The problem here is a small, mixed patch on a compact protein. The target is a glutaredoxin family protein from Candidatus Binatus sp., and the patch is built from one short helix and the loops around it. P37, I40, L43 and A44 supply greasy surface, with I33 and A50 close by. Around them sit K35 and R49, both positive, D36, negative, and the polar N8, T9, S38 and N41. A binder has to cover the grease without stranding a charge or a polar group.

Target sequence: MEVVIYTNTGCSACHQAKEFLTQHNVSFVEKSIAKDPSLINELASMGFRAVPVIRVGDETMLGFSAVKLRRMLGL

The binder is a nanobody, which meets its target mainly through three loops. Its residues are numbered straight along the chain.

Starting binder sequence: QVQLQESGGGLVQAGGSLRLSCKASGILFSKVFMTWYRQAPGKERELVALIGPDGMQLTVDSVKGRFTISRDNVQNTVYLEMNNLKPEDTAVYYCNALEDGEGDLYWGQGTQVTVSS

A model of the two together, with the target as the first chain:
């Protein structure tokens, strides 16, 4: 199951999401729009206007919710 | 040749306001995402605000309510209105243009914003 998180520098919710994933031993790929502005095209194509965006397999969430992320991961 | 020219930076006291401008040439301005980034000494670069071709806007939480991004497609210019400035807003501010689709990227040279307490 692939986990991807879209982030920006200074995003506290992004930090919380990464901490949650690490605590539950979930591997993830971080895509930072601070480091690669071309990722803005990916976010826009998905209709998202903020970070974090967290993708787990085929499911996507805007923002960080521990309850929702736990459910998406089957934890 | 695509050129992005930032202006409007300077020294301002805390609580003050500045308006940054970024004039674009050599690009189909109505078809690009225009973005403001900033980088303070010793810190990572961060995206501050963006405005897309369809009017999509994103502003980071640290500047919400204080900074406003807008664009003028007649003058091929993007603006960043910065109000209630704080010392932590001190940085070099860069304009960036990203073409919709395949994503060619263009950067300006940056403009210094210094906020004194």
């Amino acid at each position: 199951m692939e986990v991807v998180i879209y982030t920006n520098t200074g995003c506290s919710a992004c930090h919380q999401a990464k901490e949650f994933l690490t605590q539950h031993n979930v591997s993830f790929v971080e895509k930072s729009i601070a480091k690669d502005p071309s990722l803005i095209n990916e976010l826009a194509s998905m209709g998202f206007r903020a970070v974090p965006v967290i993708r787990v397999g085929d499911e996507t969430m805007l923002g960080f919710s521990a309850v929702k992320l736990r459910r998406m991961l089957g934890l | 040749q695509v050129q992005l020219q930032e202006s409007g930076g300077g020294l301002v006291q805390a609580g003050g306001s500045l308006r940054l401008s970024c004039k674009a040439s050599g690009i189909l301005f109505s078809k690009v995402f225009m973005t403001w980034y900033r980088q303070a000494p010793g810190k990572e670069r961060e995206l501050v605000a963006l405005i897309g071709p369809d009017g999509m806007q994103l502003t980071v939480d640290s500047v919400k309510g204080r900074f406003t991004i807008s664009r003028d497609n007649v003058q091929n210019t993007v603006y960043l209105e910065m109000n209630n400035l704080k010392p932590e807003d001190t940085a070099v501010y860069y304009c960036n243009a990203l073409e919709d689709g395949e994503g060619d990227l263009y950067w300006g040279q940056g403009t210094q914003v210094t906020v004194s307490s």

Structures and outcomes alike were computed by a structure prediction model, not measured. The model gave the starting design no placement on the target that could be trusted, so its contacts could not be read. Each round edited the working design, the best so far, and it is worth guessing each result before reading on.

The first round tried F33Y/M56I, in the binder's first and second loops. F33Y adds a hydroxyl to an aromatic ring; M56I swaps a flexible greasy chain for a branched one. What the old residues touched was unknown. Carrying F33Y/M56I, the binder was predicted to attach to the target less firmly, so the working design stayed as it was. The new pose was no clearer, and the contacts could not explain the loss.

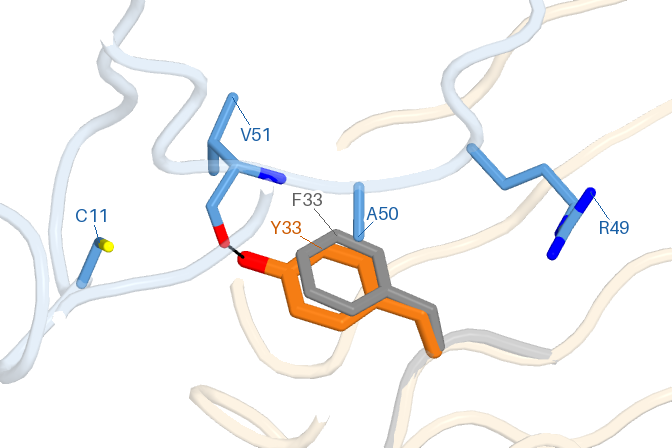
Close-up of F33Y, with the old side chain in gray, the new one in orange and target residues C11, R49, A50 and V51 in blue. Only one of the repeated predictions is pictured each time, with dashes for its possible hydrogen bonds; a bond that most other predictions lack is treated as absent in the text.

Next came Q57I/E99D, in the second and third loops. Q57I trades a polar side chain for a greasy one, while E99D keeps the negative charge on a shorter stem. Neither old residue had a readable contact. Binding to the target was what was examined for the Q57I/E99D variant, and the predicted result was a loss relative to the working design, which was kept. With no reliable pose, the blame could not be divided between the two.

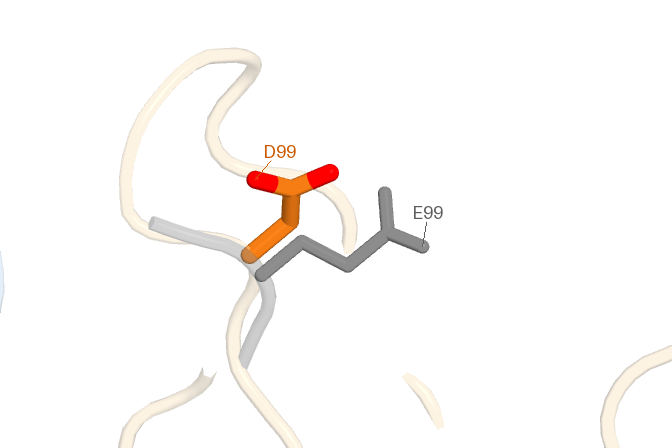
Close-up of E99D, with no target residue close enough to be drawn.

V32K then put a long, positively charged side chain in the first loop, where a small greasy valine had been. The valine's surroundings at the interface were unknown. Tagged V32K, the binder was now expected to bind the target less readily, and the edit was dropped. No dependable contact appeared for K32, so the cause stayed open.

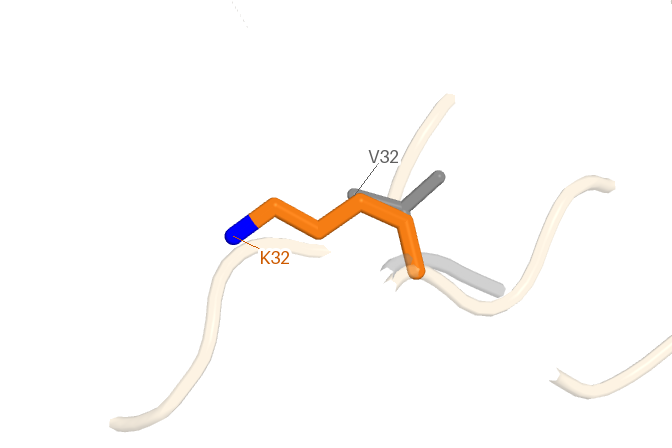
Close-up of V32K, with no target residue close enough to be drawn.

The following round paired L58Q in the second loop with L105Y in the third. One leucine became polar, the other aromatic, and the partners of both were still unresolved. Carrying L58Q/L105Y, the binder was predicted to attach less firmly than the working design, which went forward unchanged. Losing a greasy side chain at 58 may have hurt, but the pair was never separated.

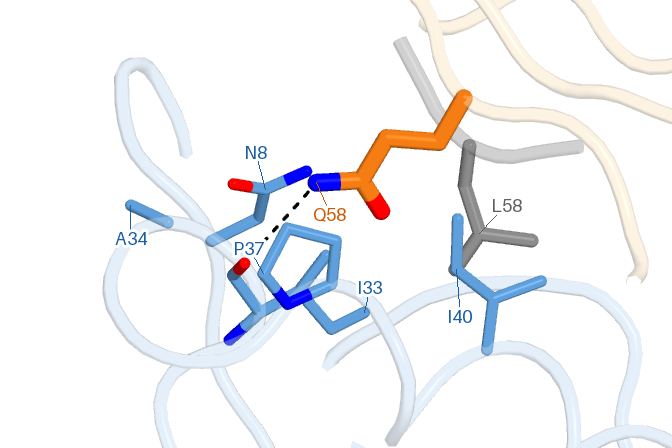
Close-up of L58Q, with target residues N8, I33, A34, P37 and I40.

T35N/L50V came next: a slightly larger polar residue at 35 in the first loop, and a slightly shorter greasy one at 50 in the second. Again the old contacts were unknown. Binding was what was examined for the T35N/L50V variant, and the predicted result was a loss relative to the working design, so both edits were set aside. The model still offered no firm placement from which to draw a reason.

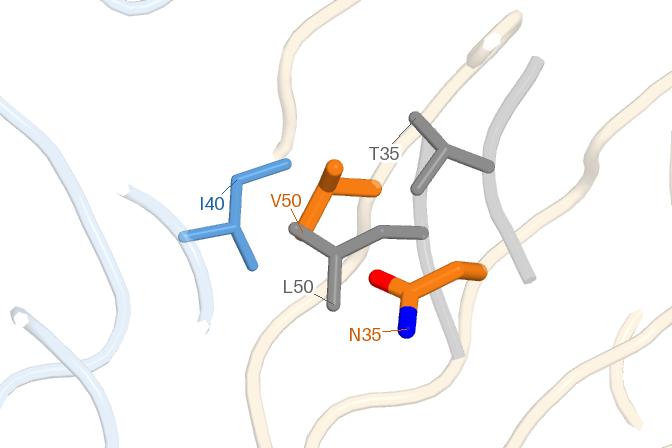
Close-up of L50V and T35N, with target residue I40.

Two third-loop edits followed, L98F/G101Q. The first turned a leucine into an aromatic ring, and the second gave a bare glycine a polar side chain. Neither position had a known partner. Tagged L98F/G101Q, the binder was now expected to bind less readily, and the working design stood. Glycine is unusually flexible, so replacing it may have stiffened the loop, though nothing in the contacts could confirm that.

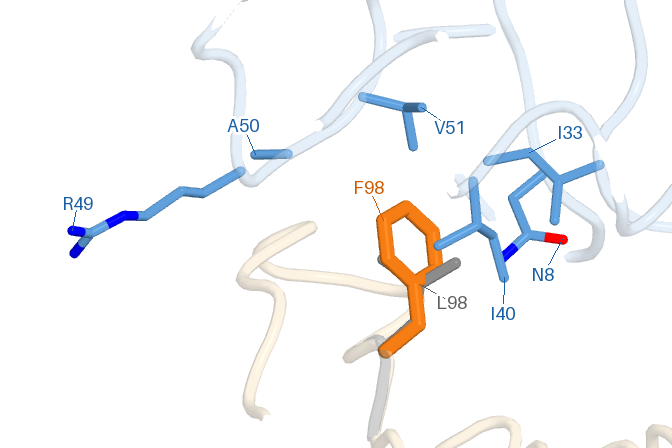
Close-up of L98F, with target residues N8, I33, I40, R49, A50 and V51.

L58I was a gentle edit on its own, leucine to isoleucine in the second loop, with the same number of atoms but branching closer to the backbone. The leucine's role could not yet be seen. Carrying L58I, the binder was predicted to attach to the target less firmly, and leucine was retained. Greasiness hardly changed, so side-chain shape is the likelier issue, although the pose remained unresolved.

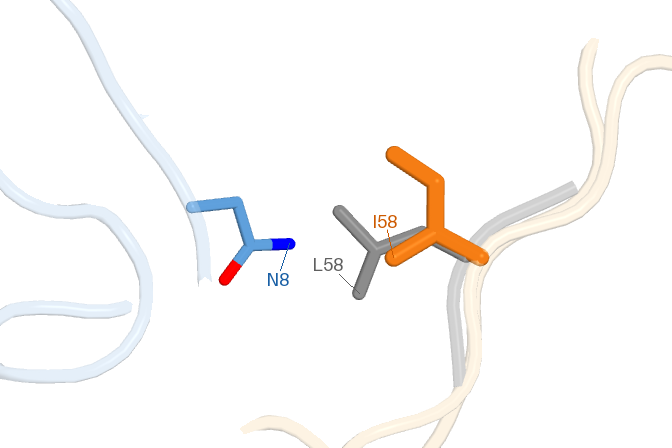
Close-up of L58I, with target residue N8.

F33N/M56D replaced two greasy side chains, one in the first loop and one in the second, with a polar and a negatively charged one. Their old contacts were unreadable. Binding was what was examined for the F33N/M56D variant, and the predicted result was a loss relative to the working design, which was kept. Giving up greasy surface at both places probably did not help, but the two effects cannot be told apart.

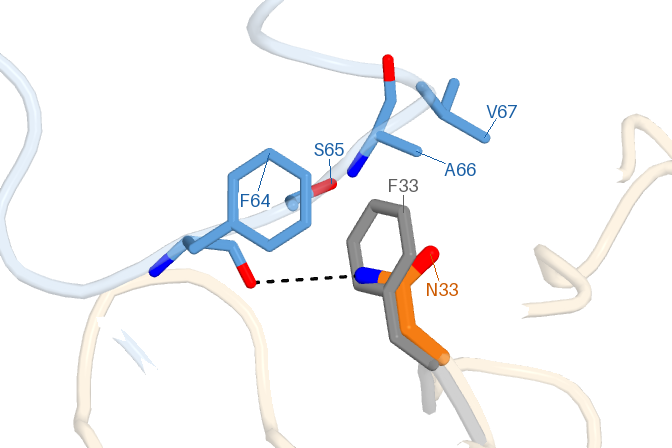
Close-up of F33N, with target residues F64, S65, A66 and V67.

F33Q tested the first-loop position alone, exchanging the aromatic ring for a flexible polar chain. What the ring touched was still unknown. Tagged F33Q, the binder was now expected to bind the target less readily, so phenylalanine remained. No trustworthy contact formed, but the result is consistent with a need for a greasy ring at 33.

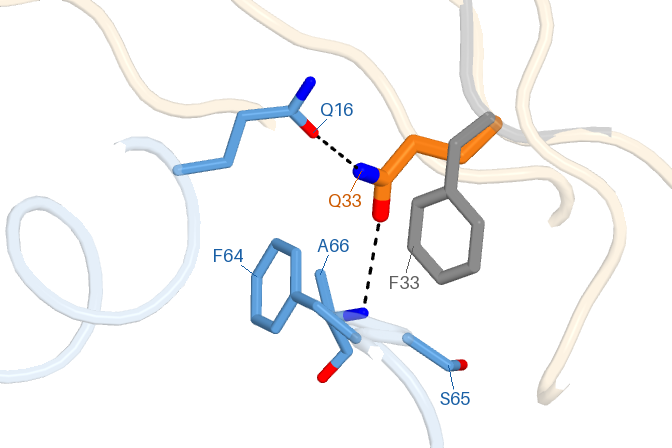
Close-up of F33Q, with target residues Q16, F64, S65 and A66.

M56I/L98Y brought back isoleucine at 56 in the second loop and put tyrosine at 98 in the third. Neither old residue had a readable contact. Carrying M56I/L98Y, the binder was predicted to attach to the target more firmly, and it became the working design. A usable pose now emerged: the binder's I56 lay against the target's I40 and A44, while Y98 hydrogen-bonded to D36 and rested on P37. Tyrosine can do both jobs because it is aromatic and also carries a hydroxyl. The two edits arrived together, so neither can claim the gain.

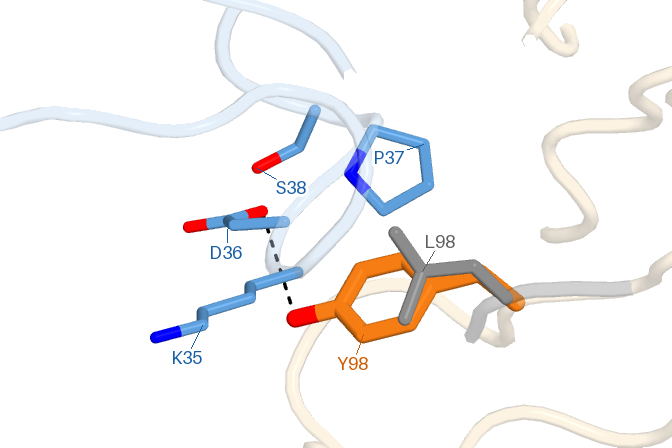
Close-up of L98Y, with target residues K35, D36, P37 and S38.

Y98D then replaced that new tyrosine, with its hydrogen bond to D36 and its contact with P37, by a short acid. Binding was what was examined for the Y98D variant, and the predicted result was a large loss relative to the working design, which kept Y98. The confident pose vanished. A negative side chain facing the target's negative D36 would be expected to repel it.

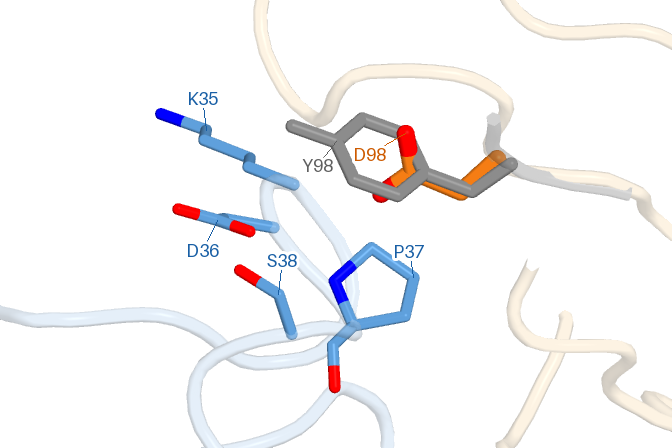
Close-up of Y98D, with target residues K35, D36, P37 and S38.

L50W/Q57D changed two second-loop residues. L50 had nestled against P37 and I40; Q57 had only grazed I40 and R49. Tagged L50W/Q57D, the binder was now expected to bind far less readily, and both edits were discarded. The placement was lost again. Tryptophan is much bulkier than leucine and may not have fitted, but the aspartate came with it and could share the blame.

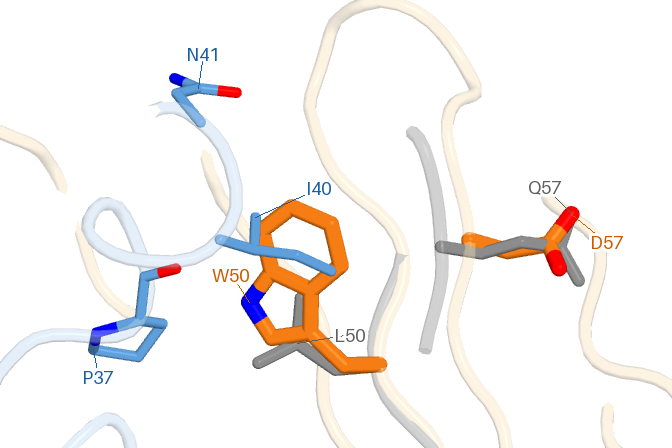
Close-up of L50W and Q57D, with target residues P37, I40 and N41.

L58S cut a second-loop leucine down to a small polar residue. That leucine had covered I33, I40, R49 and A50. Carrying L58S, the binder was predicted to attach much less firmly, so L58 was restored. No reliable contacts remained. Serine is too small and too polar to replace that much greasy contact, which is a likely reason for the drop.

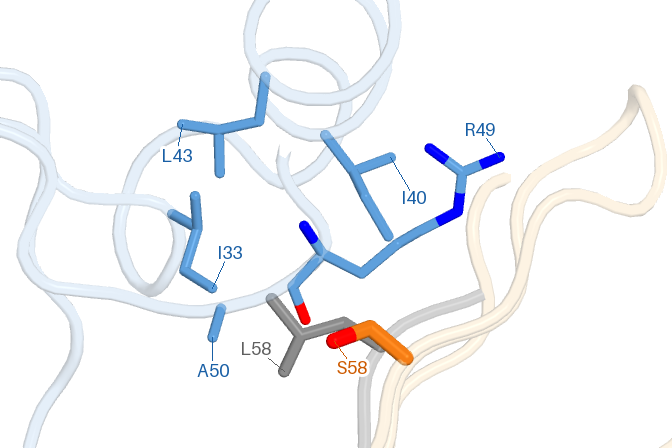
Close-up of L58S, with target residues I33, I40, L43, R49 and A50.

L58R/L105I revisited the same leucine and its four partners, and also reshaped L105 in the third loop, which had leaned on P37. Binding was what was examined for the L58R/L105I variant, and the predicted result was a large loss relative to the working design, which was left alone. The pose dissolved. A positive arginine near the target's own R49 is a plausible culprit, though L105I was not tested apart from it.

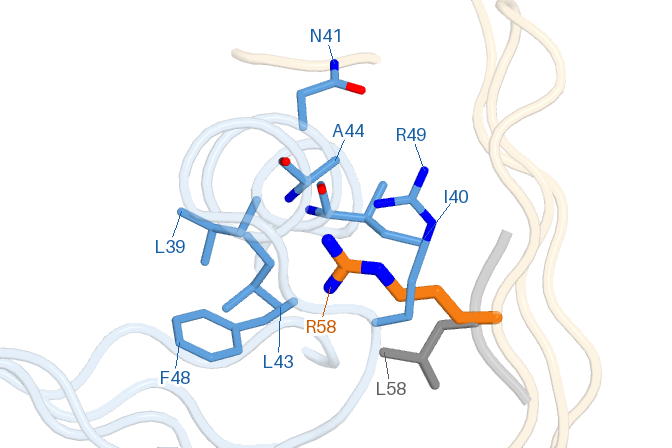
Close-up of L58R, with target residues L39, I40, N41, L43, A44, F48 and R49.

F33Y/L105T edited the first and third loops. F33 had spread over P37, S38, I40 and N41, and L105 had touched P37. Tagged F33Y/L105T, the binder was now expected to bind the target far less readily, and neither edit was kept. No settled pose survived. Threonine offers P37 less greasy surface than leucine, which may have contributed, but the added hydroxyl at 33 cannot be cleared.

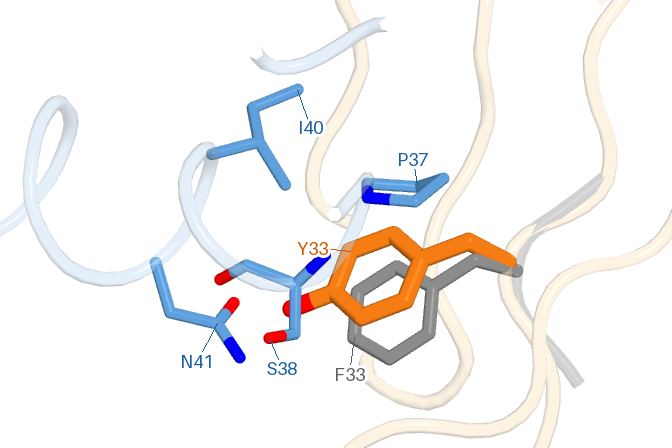
Close-up of F33Y, with target residues P37, S38, I40 and N41.

Y98E/L105W placed a longer acid where Y98 had bonded to D36 and packed against P37, and a large aromatic where L105 had met P37. Carrying Y98E/L105W, the binder was predicted to attach much less firmly, so the working design persisted. Its contacts could no longer be trusted. Repulsion between glutamate and D36 would again fit, with the tryptophan's share unknown.

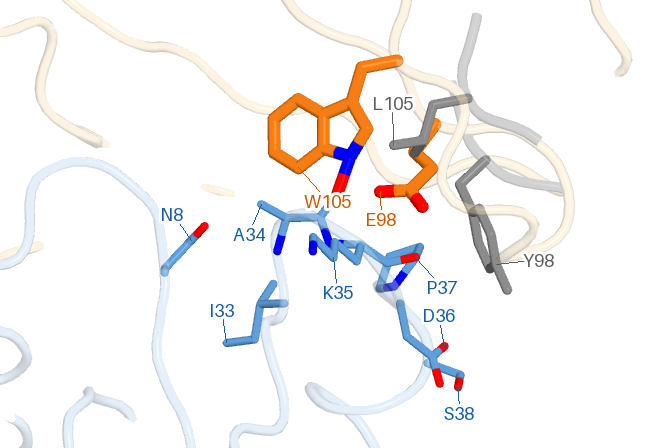
Close-up of Y98E and L105W, with target residues N8, I33, A34, K35, D36, P37 and S38.

L105H, tried alone, replaced the third-loop leucine resting on P37 with a flat, polar ring. Binding was what was examined for the L105H variant, and the predicted result was a gain over the working design, which now took up histidine. H105 kept the contact with P37 and added a hydrogen bond to the backbone of the target's K35, while F33 let go of N41. Histidine's ring can both pack and hydrogen-bond, which probably outweighed that small loss.

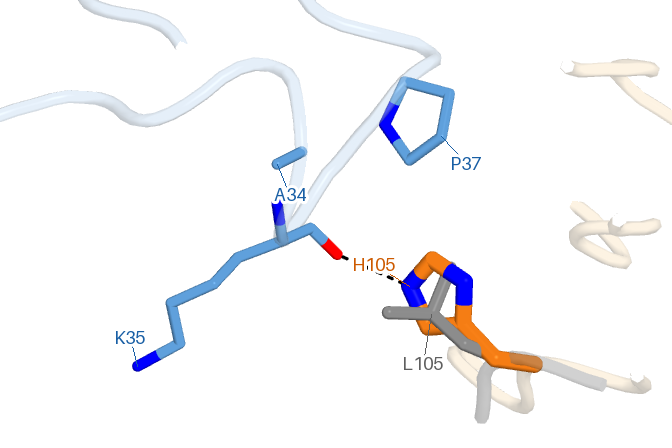
Close-up of L105H, with target residues A34, K35 and P37.

E99D/D100S altered two neighbors in the third loop. E99 had no lasting contact with the target, and D100 merely brushed S38. Tagged E99D/D100S, the binder was now expected to bind the target more readily, and both edits were carried forward. Yet D99 still had no steady partner and S100 still only brushed S38, so the contacts do not explain the gain.

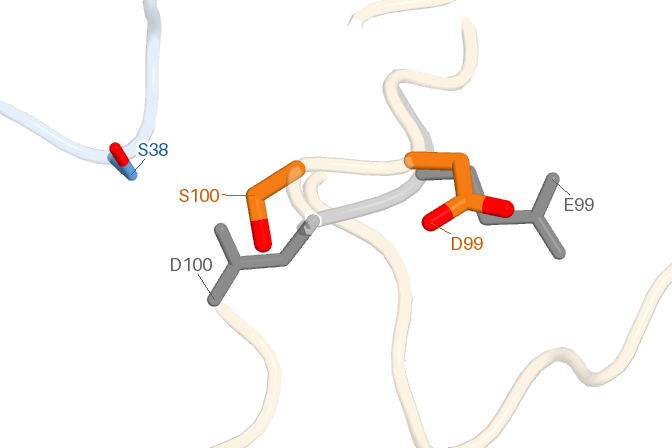
Close-up of D100S and E99D, with target residue S38.

That last version was the best overall, predicted to bind far better than the start, with moderate confidence in its interface.

Final binder sequence: QVQLQESGGGLVQAGGSLRLSCKASGILFSKVFMTWYRQAPGKERELVALIGPDGIQLTVDSVKGRFTISRDNVQNTVYLEMNNLKPEDTAVYYCNAYDSGEGDHYWGQGTQVTVSS

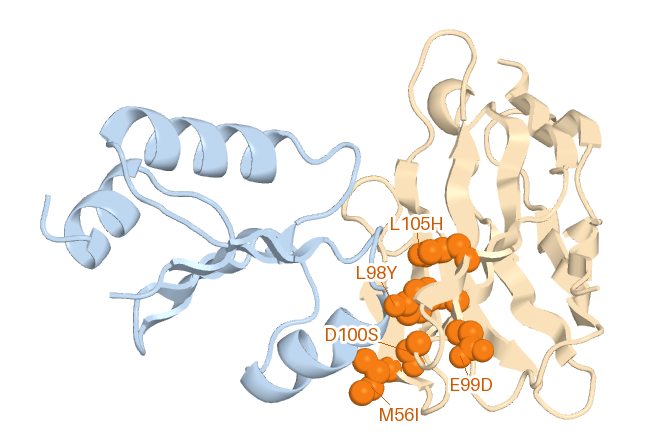
The whole final complex, with the target in pale blue, the binder in pale orange and the side chains that differ from the start as orange spheres.

What, then, does this target want from a binder? The predictions favor a greasy core with a few well-placed polar contacts at its edge. In the final model the binder's F33 covers P37, S38 and I40; L50 meets P37 and I40; I56 meets I40 and A44; and L58 reaches I33, I40, R49 and A50. From the framework, L47 rests on N8, and its backbone hydrogen-bonds to T9.

At 58, keep leucine: isoleucine and serine each lost alone, and glutamine and arginine lost in pairs. At 33, keep phenylalanine: glutamine lost alone, and tyrosine and asparagine lost alongside other edits. At 50, leucine is the safe choice, though valine and tryptophan were tried only in company. Isoleucine at 56 belongs to a winning pair but also to a losing one, so its own worth is unproven.

Beside D36, position 98 favors tyrosine, which can hydrogen-bond and also pack on P37. Avoid acids there: aspartate alone was enough to cause a large predicted loss. At 105, histidine is favored, since it holds P37 and reaches the backbone of K35. The gain from D99 and S100 is best kept as a pair, its cause still open. Whether any of these designs truly binds remains unknown.